The surface that this 93-residue minibinder covered on ferrous iron transport protein A, from Rhodovastum atsumiense, was made of a loop rich in leucine and proline, the strands beside it, and a rim of charged side chains. All structures and outcomes described here were computed, and none was measured in an assay.

Target sequence: MSWFNRDARELPTLLPLPLTLADLEPGQHGVVLGITRENETLKRRLTALGMIRGAEIVLDWVAPMGNPCAYRLRGYRLSLRNEDARNVLLSAAWQPVPRPHTPRLHRP

Starting binder sequence: SKLDKLYKKFDEKFAKLFPKQKYVKLSKKHLKILEFMLKNYSKDELIKIAEKGIKALDRMIENKDKEDYSLDDVDAIEAFILAKQALMIIEAQ

In the starting model, the binder's first helix and following loop lay across the target's Leu15, Pro16, Leu19 and Ala93, while its fourth helix and preceding loop reached the target's Thr36, Arg37 and Leu89. Every change was made in the binder, and each mutant was built on and compared with the baseline, the best design up to then.

Leu17→Lys + Gln21→Lys + Tyr23→Asn was predicted to render the binder far less potent than the baseline. No reliable pose emerged. The binder's Gln21 had hydrogen-bonded to the backbone of target Pro18 and Ala93, and its Tyr23 had covered target Leu14, Leu15 and Pro16. Added charge and a small amide probably suited this nonpolar surface poorly.

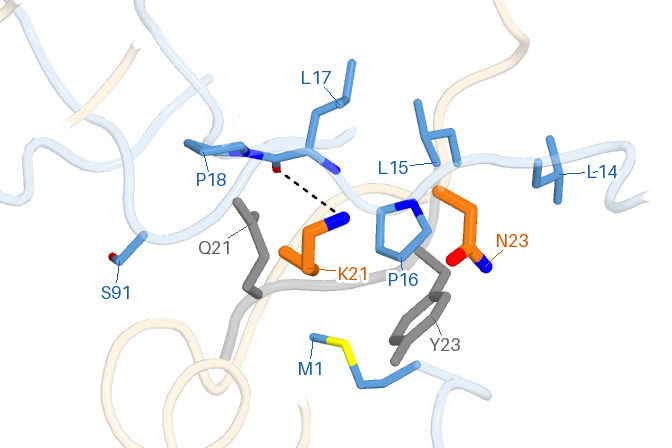
Gln21→Lys and Tyr23→Asn near target Leu15, Pro16 and Pro18, with old side chains gray, new ones orange and target residues blue. Here and below, any dashes link polar atoms that lie close in one sampled model; some don't hold up in repeat predictions, and the text doesn't count them.

With Phe18→Thr + Val24→Phe + Ile89→Ser, the modelled hold on the target loosened sharply, and again the binder could not be placed with confidence. Its Phe18 had rested against target Leu19, Leu33, Leu90 and Ser91, a patch threonine could hardly cover. A ring at binder position 24 may also have disturbed the backbone pairing with target Leu15.

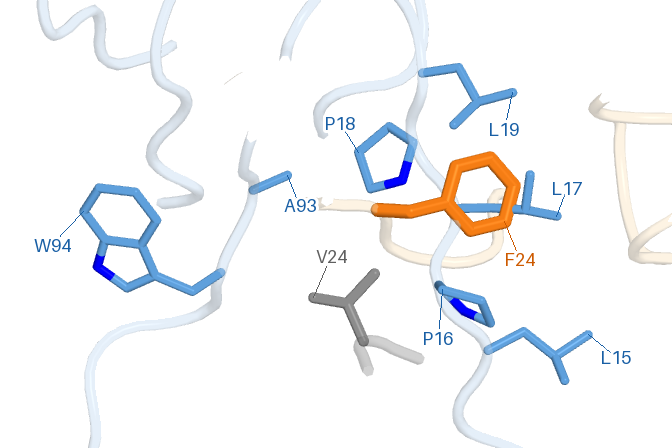
Val24→Phe, laid onto the baseline pose, near target Leu15, Pro16 and Trp94.

When Gln21→Glu + Tyr23→Phe + Val74→Ala + Ile89→Thr was introduced, predicted binding was compromised. The glutamate, unable to donate a side-chain hydrogen bond, only grazed target Ala92 and Ala93. The ring at position 23 moved to target Ala93 and Trp94, and the alanine, in the fourth helix, fell short of target Leu19.

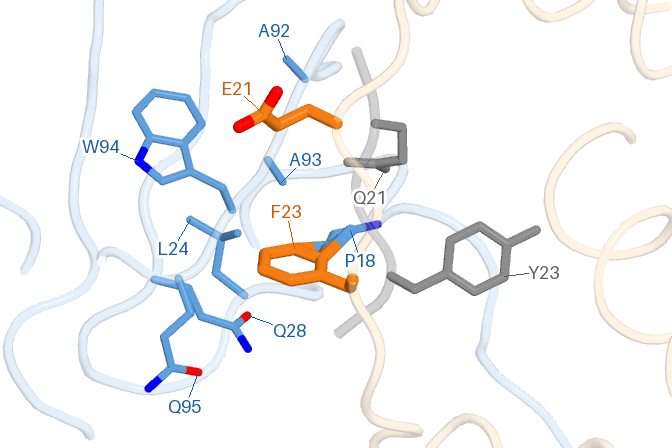
Tyr23→Phe and Gln21→Glu beside target Ala92, Ala93 and Trp94.

Lys25→Tyr + Leu26→Ile + Val74→Ala + Ala92→Gly left the binder less potent in the prediction. The tyrosine found target Glu25 and Gln28, but binder position 26 lost its backbone hydrogen bond to target Thr13. Ala74 only brushed target Leu19 and Leu89, again suggesting that a methyl group was too small there.

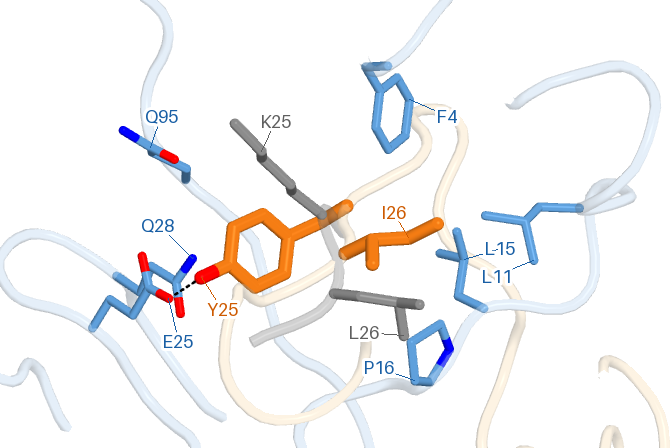
Leu26→Ile and Lys25→Tyr near target Leu15, Glu25 and Gln28.

With Lys20→Arg + Leu26→Phe + Glu67→Leu, the computed grip loosened. The binder's Arg20 paired its backbone with target Ser91 and Ala93, and its Leu67 met target Arg53. However, its Phe26 lacked the backbone bond to target Thr13, and its Phe14 and Phe18 both left target Leu19, losses that may have outweighed the gains.

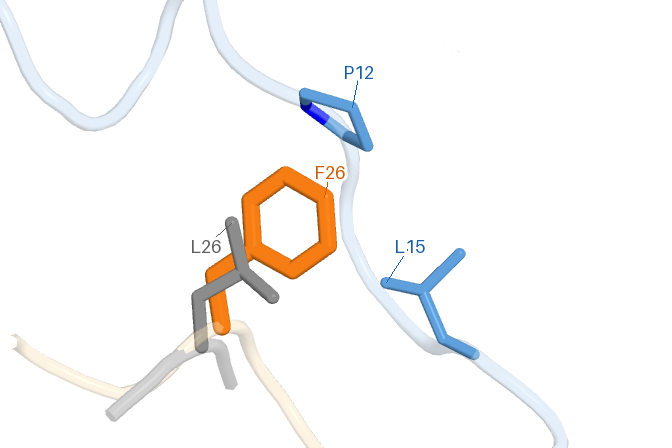
Leu26→Phe beside target Pro12 and Leu15, with the old binder laid onto the new pose.

If Leu17→Tyr + Pro19→Lys + Lys20→Ala + Asp75→Trp were made, the model indicated, binding would suffer. The binder's Lys19 gained a backbone bond to target Ser91, but tryptophan could not reproduce the salt bridge from the fourth helix to target Arg86. The backbone bond to target Thr13 disappeared as well.

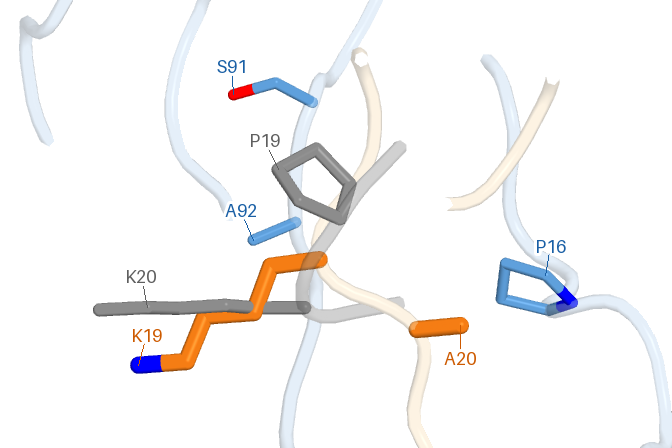
Pro19→Lys and Lys20→Ala near target Ser91 and Ala92, with the old binder laid onto the new pose.

Phe14→Met + Phe18→Tyr + Lys25→Ala was expected to make the binder less potent. The methionine, in the first helix, kept target Pro16 but lost Leu19. The tyrosine no longer met target Leu33 or Leu90, perhaps because its hydroxyl was awkward to bury among leucines.

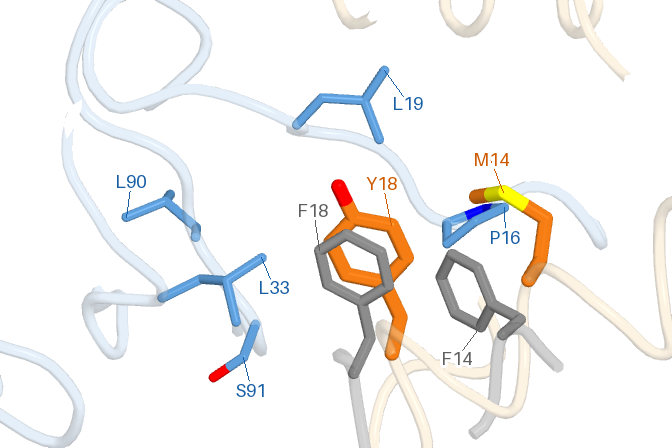
Phe18→Tyr and Phe14→Met near target Pro16, Leu19, Leu33 and Leu90.

With Lys22→Gly + Lys64→Asp + Leu71→Met, the predicted hold tightened, and this mutant became the baseline. Lys64, in the binder's third helix, had placed a positive charge near target Arg53, and aspartate turned that likely repulsion into a salt bridge. The binder's Tyr69 also gained a hydrogen bond to this arginine. The flexible Met71 traded packing against target Glu38 for Asn87 while keeping its backbone bond to Glu38, and Gly22 preserved the backbone pairing with target Ala93. The charge reversal offered the simplest explanation, though it was not tested alone.

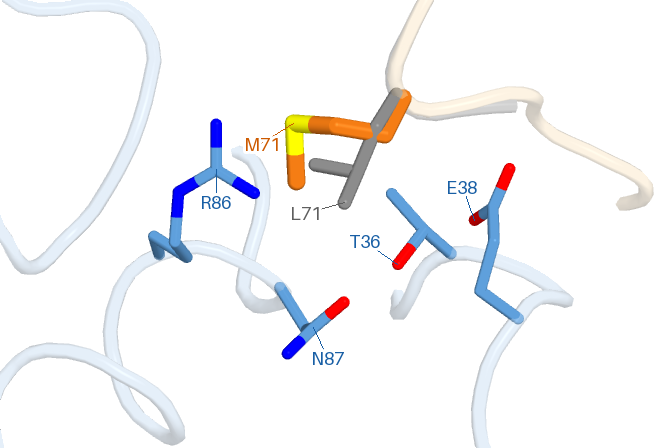
Leu71→Met among target Thr36, Glu38, Arg86 and Asn87.

Once Tyr23→Phe + Leu26→Arg + Asp75→Thr + Ile81→Asn was added, predicted binding improved, and all four changes passed into the baseline. The pose shifted, and the binder's Phe23 left target Leu14 through Pro16 for a largely nonpolar site formed by Pro18, Leu24, Gln28, Ala93 and Trp94. Its Arg26 lay against target Thr13, while Thr75 gave up the bridge to target Arg86 and Asn81 made only light contact. Tyr23→Phe had also appeared in a mutant that fared worse, so any benefit from the ring seemed to depend on its companions.

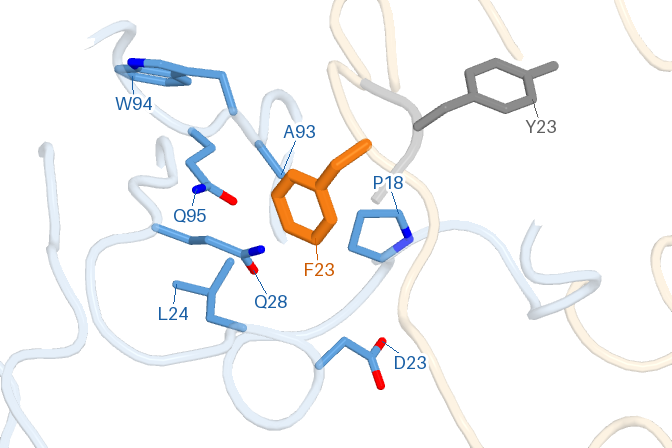
Tyr23→Phe among target Pro18, Leu24, Gln28, Ala93 and Trp94.

Phe18→Ile + Phe23→Leu + Gln85→Arg rendered the binder much less potent in the model. The isoleucine met only target Ser91, and the leucine abandoned the site around target Trp94 for Leu14. The arginine reached target Leu11 and Pro12, but apparently could not make up for two rings replaced by smaller aliphatic groups.

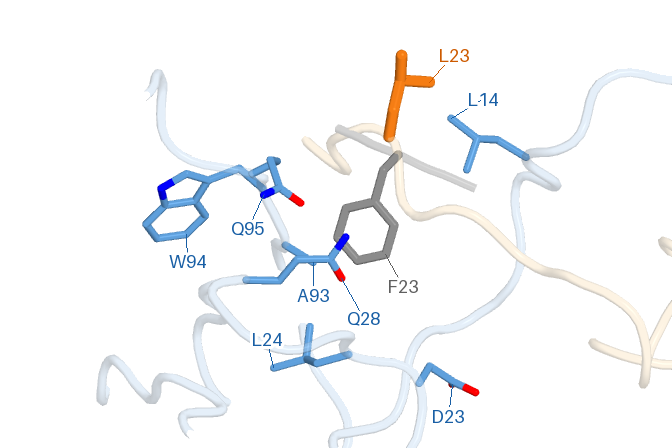
Phe23→Leu near target Leu14, Leu24, Ala93 and Trp94.

With Glu35→Met + Asp68→Glu + Met71→Val, the computed hold slackened greatly. The binder shifted, and its Met35 met target Trp3 and Phe4. Glu68 kept the aspartate's charge yet lost the salt bridge to target Arg37, while the short, branched Val71 no longer reached target Arg86 or Asn87. Length appeared to matter at both positions.

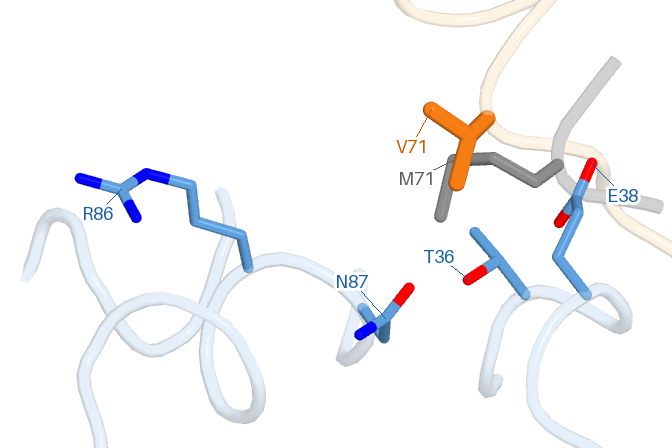
Met71→Val near target Thr36, Glu38, Arg86 and Asn87.

If Leu31→His + Glu35→Lys + Tyr69→Arg + Glu78→Arg were made, predicted binding would be essentially untouched, and the baseline stood. The binder's Arg69 lost the tyrosine's contacts with target Leu33, Gly34 and Thr36 and brought a like charge near target Arg53. Its Arg78, however, turned a like-charge pairing with target Asp23 into a salt bridge and hydrogen-bonded to target Thr20 and the Leu17 backbone, though the glutamate's bridge to target Arg86 was gone. Gains and losses plausibly cancelled.

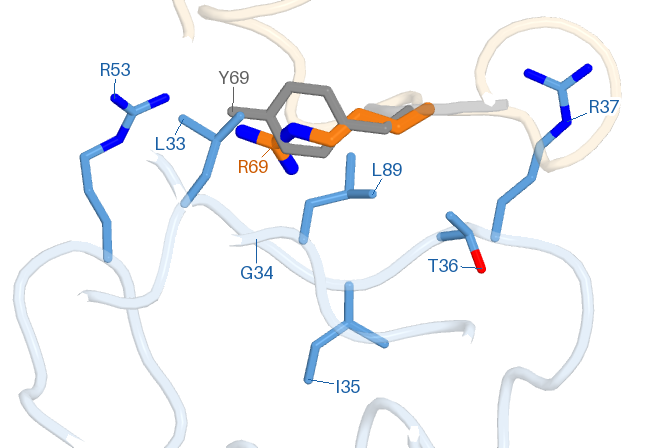
Tyr69→Arg near target Leu33, Thr36, Arg37 and Arg53.

Phe18→Asp + Val24→Asn + Tyr69→Gln + Met71→Ile was predicted to leave the binder far less potent. No trustworthy pose was found, so the cause could only be inferred. The changes removed two rings that had covered target Leu33 and its neighbors, and put a carboxylate where phenylalanine had lain among leucines.

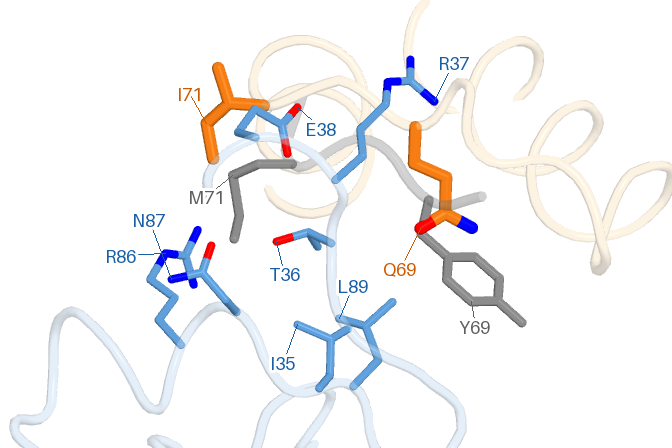
Tyr69→Gln and Met71→Ile, laid onto the baseline pose, near target Thr36, Arg37 and Leu89.

With Leu17→Met + Gln21→Asn + Arg26→Phe + Ser27→Leu, the modelled grip weakened. The pose shifted, and the shorter amide met target Ala92 instead of Pro18. The binder's Phe26 added contact with target Leu15 and its Leu27 with target Asp23, but its Lys20 lost the backbone pairing with target Ala93, possibly the costlier event.

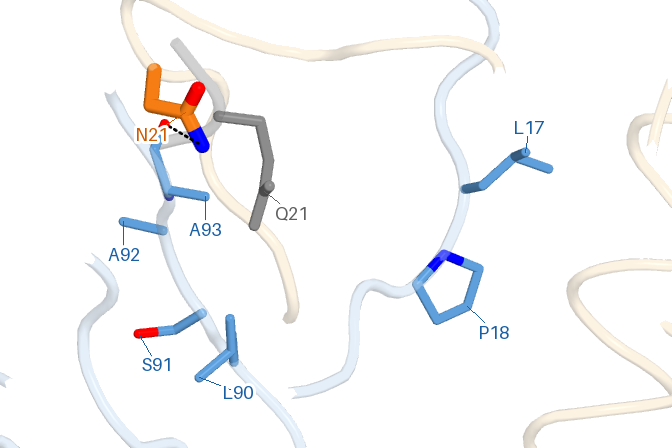
Gln21→Asn near target Pro18, Ala92 and Ala93.

When Phe18→Tyr + Gln21→Glu + His30→Asp + Asp68→Gly was introduced, predicted binding was severely compromised. In a shifted pose, the tyrosine lost target Leu19 and Leu90. Neither new acid made steady contact, whereas the binder's Gln21 had met target Pro18 and its His30 had bonded to the backbone of target Leu14. Glycine could offer target Arg37 only a backbone hydrogen bond in place of a salt bridge.

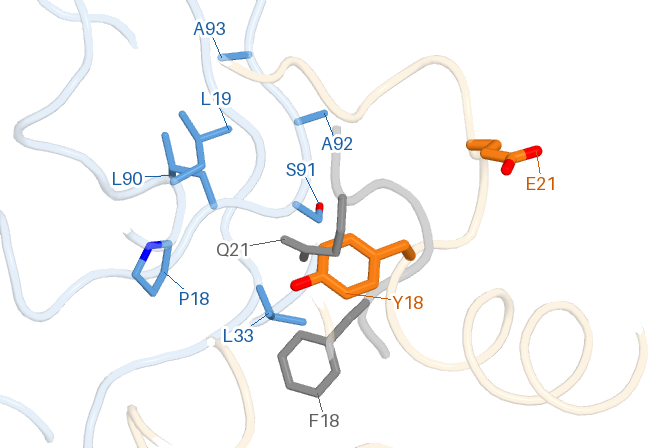
Phe18→Tyr and Gln21→Glu near target Pro18, Leu19, Leu33 and Leu90.

Arg26→Asn + Tyr69→Leu + Asp72→His was expected to render the binder much less potent. The asparagine only skimmed target Thr13. The leucine kept the backbone pairing with target Arg37 but missed Leu33 and Leu89, and had no hydroxyl for target Arg53. The binder's Glu67 also lost its bridge to that arginine, suggesting that the tyrosine had helped organize this cluster.

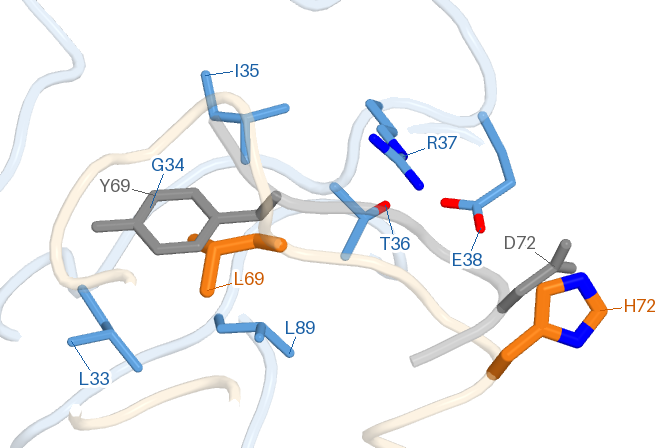
Tyr69→Leu and Asp72→His near target Leu33, Thr36, Glu38 and Leu89.

With Lys25→Tyr + Leu31→Val + Asp64→Glu + Met71→Ser, the predicted hold loosened markedly. Two salt bridges vanished, from binder position 25 to target Asp23 and from position 64 to target Arg53. The valine lost target Ala8, and the serine hydrogen-bonded to target Thr36 and Glu38 but lacked methionine's reach to Arg86 and Asn87.

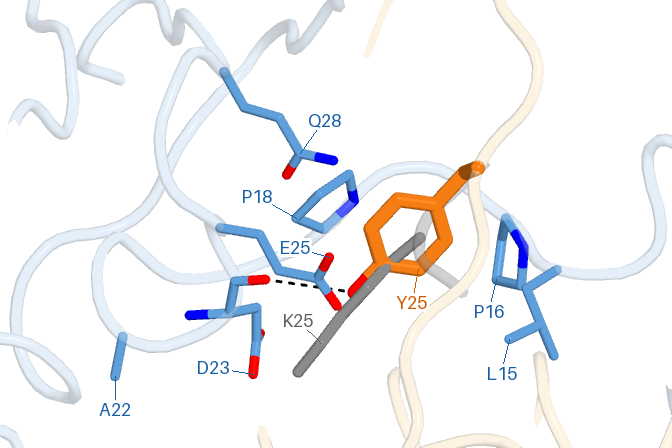
Lys25→Tyr near target Leu15, Pro18 and Asp23.

If Leu31→Phe + Glu35→Arg + Glu67→Phe + Ser70→Lys were made, binding would probably be badly compromised. The model settled on no dependable pose. The binder's Glu67 had formed a salt bridge with target Arg53, which phenylalanine could not do, and its Ser70 had hydrogen-bonded to target Glu38, but the individual costs remained unknown.

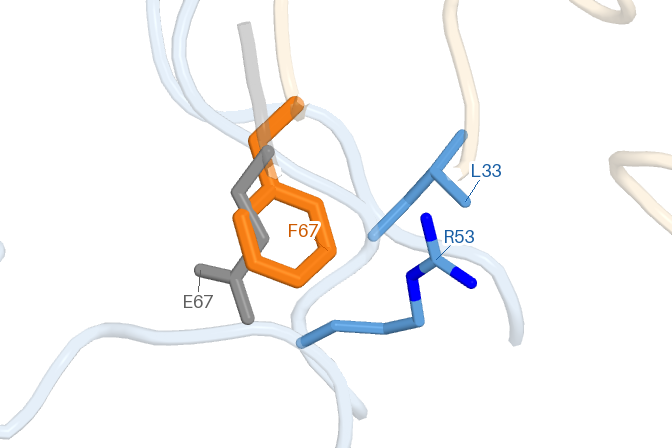
Glu67→Phe near target Leu33 and Arg53.

The best design overall carried Lys22→Gly + Tyr23→Phe + Leu26→Arg + Lys64→Asp + Leu71→Met + Asp75→Thr + Ile81→Asn. It was predicted to bind far better than the starting design, with a confidently modelled interface.

Final binder sequence: SKLDKLYKKFDEKFAKLFPKQGFVKRSKKHLKILEFMLKNYSKDELIKIAEKGIKALDRMIENDDKEDYSMDDVTAIEAFNLAKQALMIIEAQ

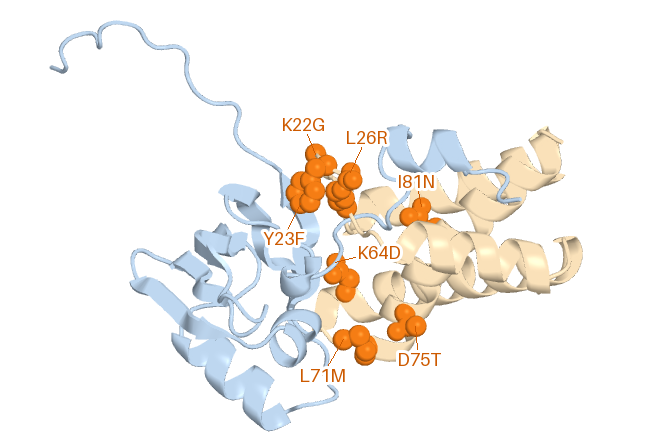
The final complex, with the target pale blue, the binder pale orange and side chains that differ from the start as orange spheres.

Because changes always came in groups, the preferences of single positions remained inferences. The predictions favored phenylalanine at binder position 18, against target Leu19, Leu33 and Leu90, since every mutant that replaced it fared worse, even with tyrosine. In the final pose they favored another phenylalanine at 23, beside target Pro18 and Trp94, together with glutamine at 21 and backbone pairing from positions 20 and 22 to target Ala93. Tyrosine at 69 supplied both a ring for target Leu33 and Leu89 and a hydrogen bond to target Arg53. Position 71 appeared to need the reach of methionine or leucine, and 74 more bulk than alanine.

At the rim, the predictions favored complementary charges of suitable length: binder Asp64 and Glu67 for target Arg53, binder Asp68 for target Arg37, and binder Lys25 for target Asp23. They argued against positive charge near target Arg53, lengthening either aspartate to glutamate, short or beta-branched residues at binder position 71, and small or polar replacements for the rings that covered the target's leucines.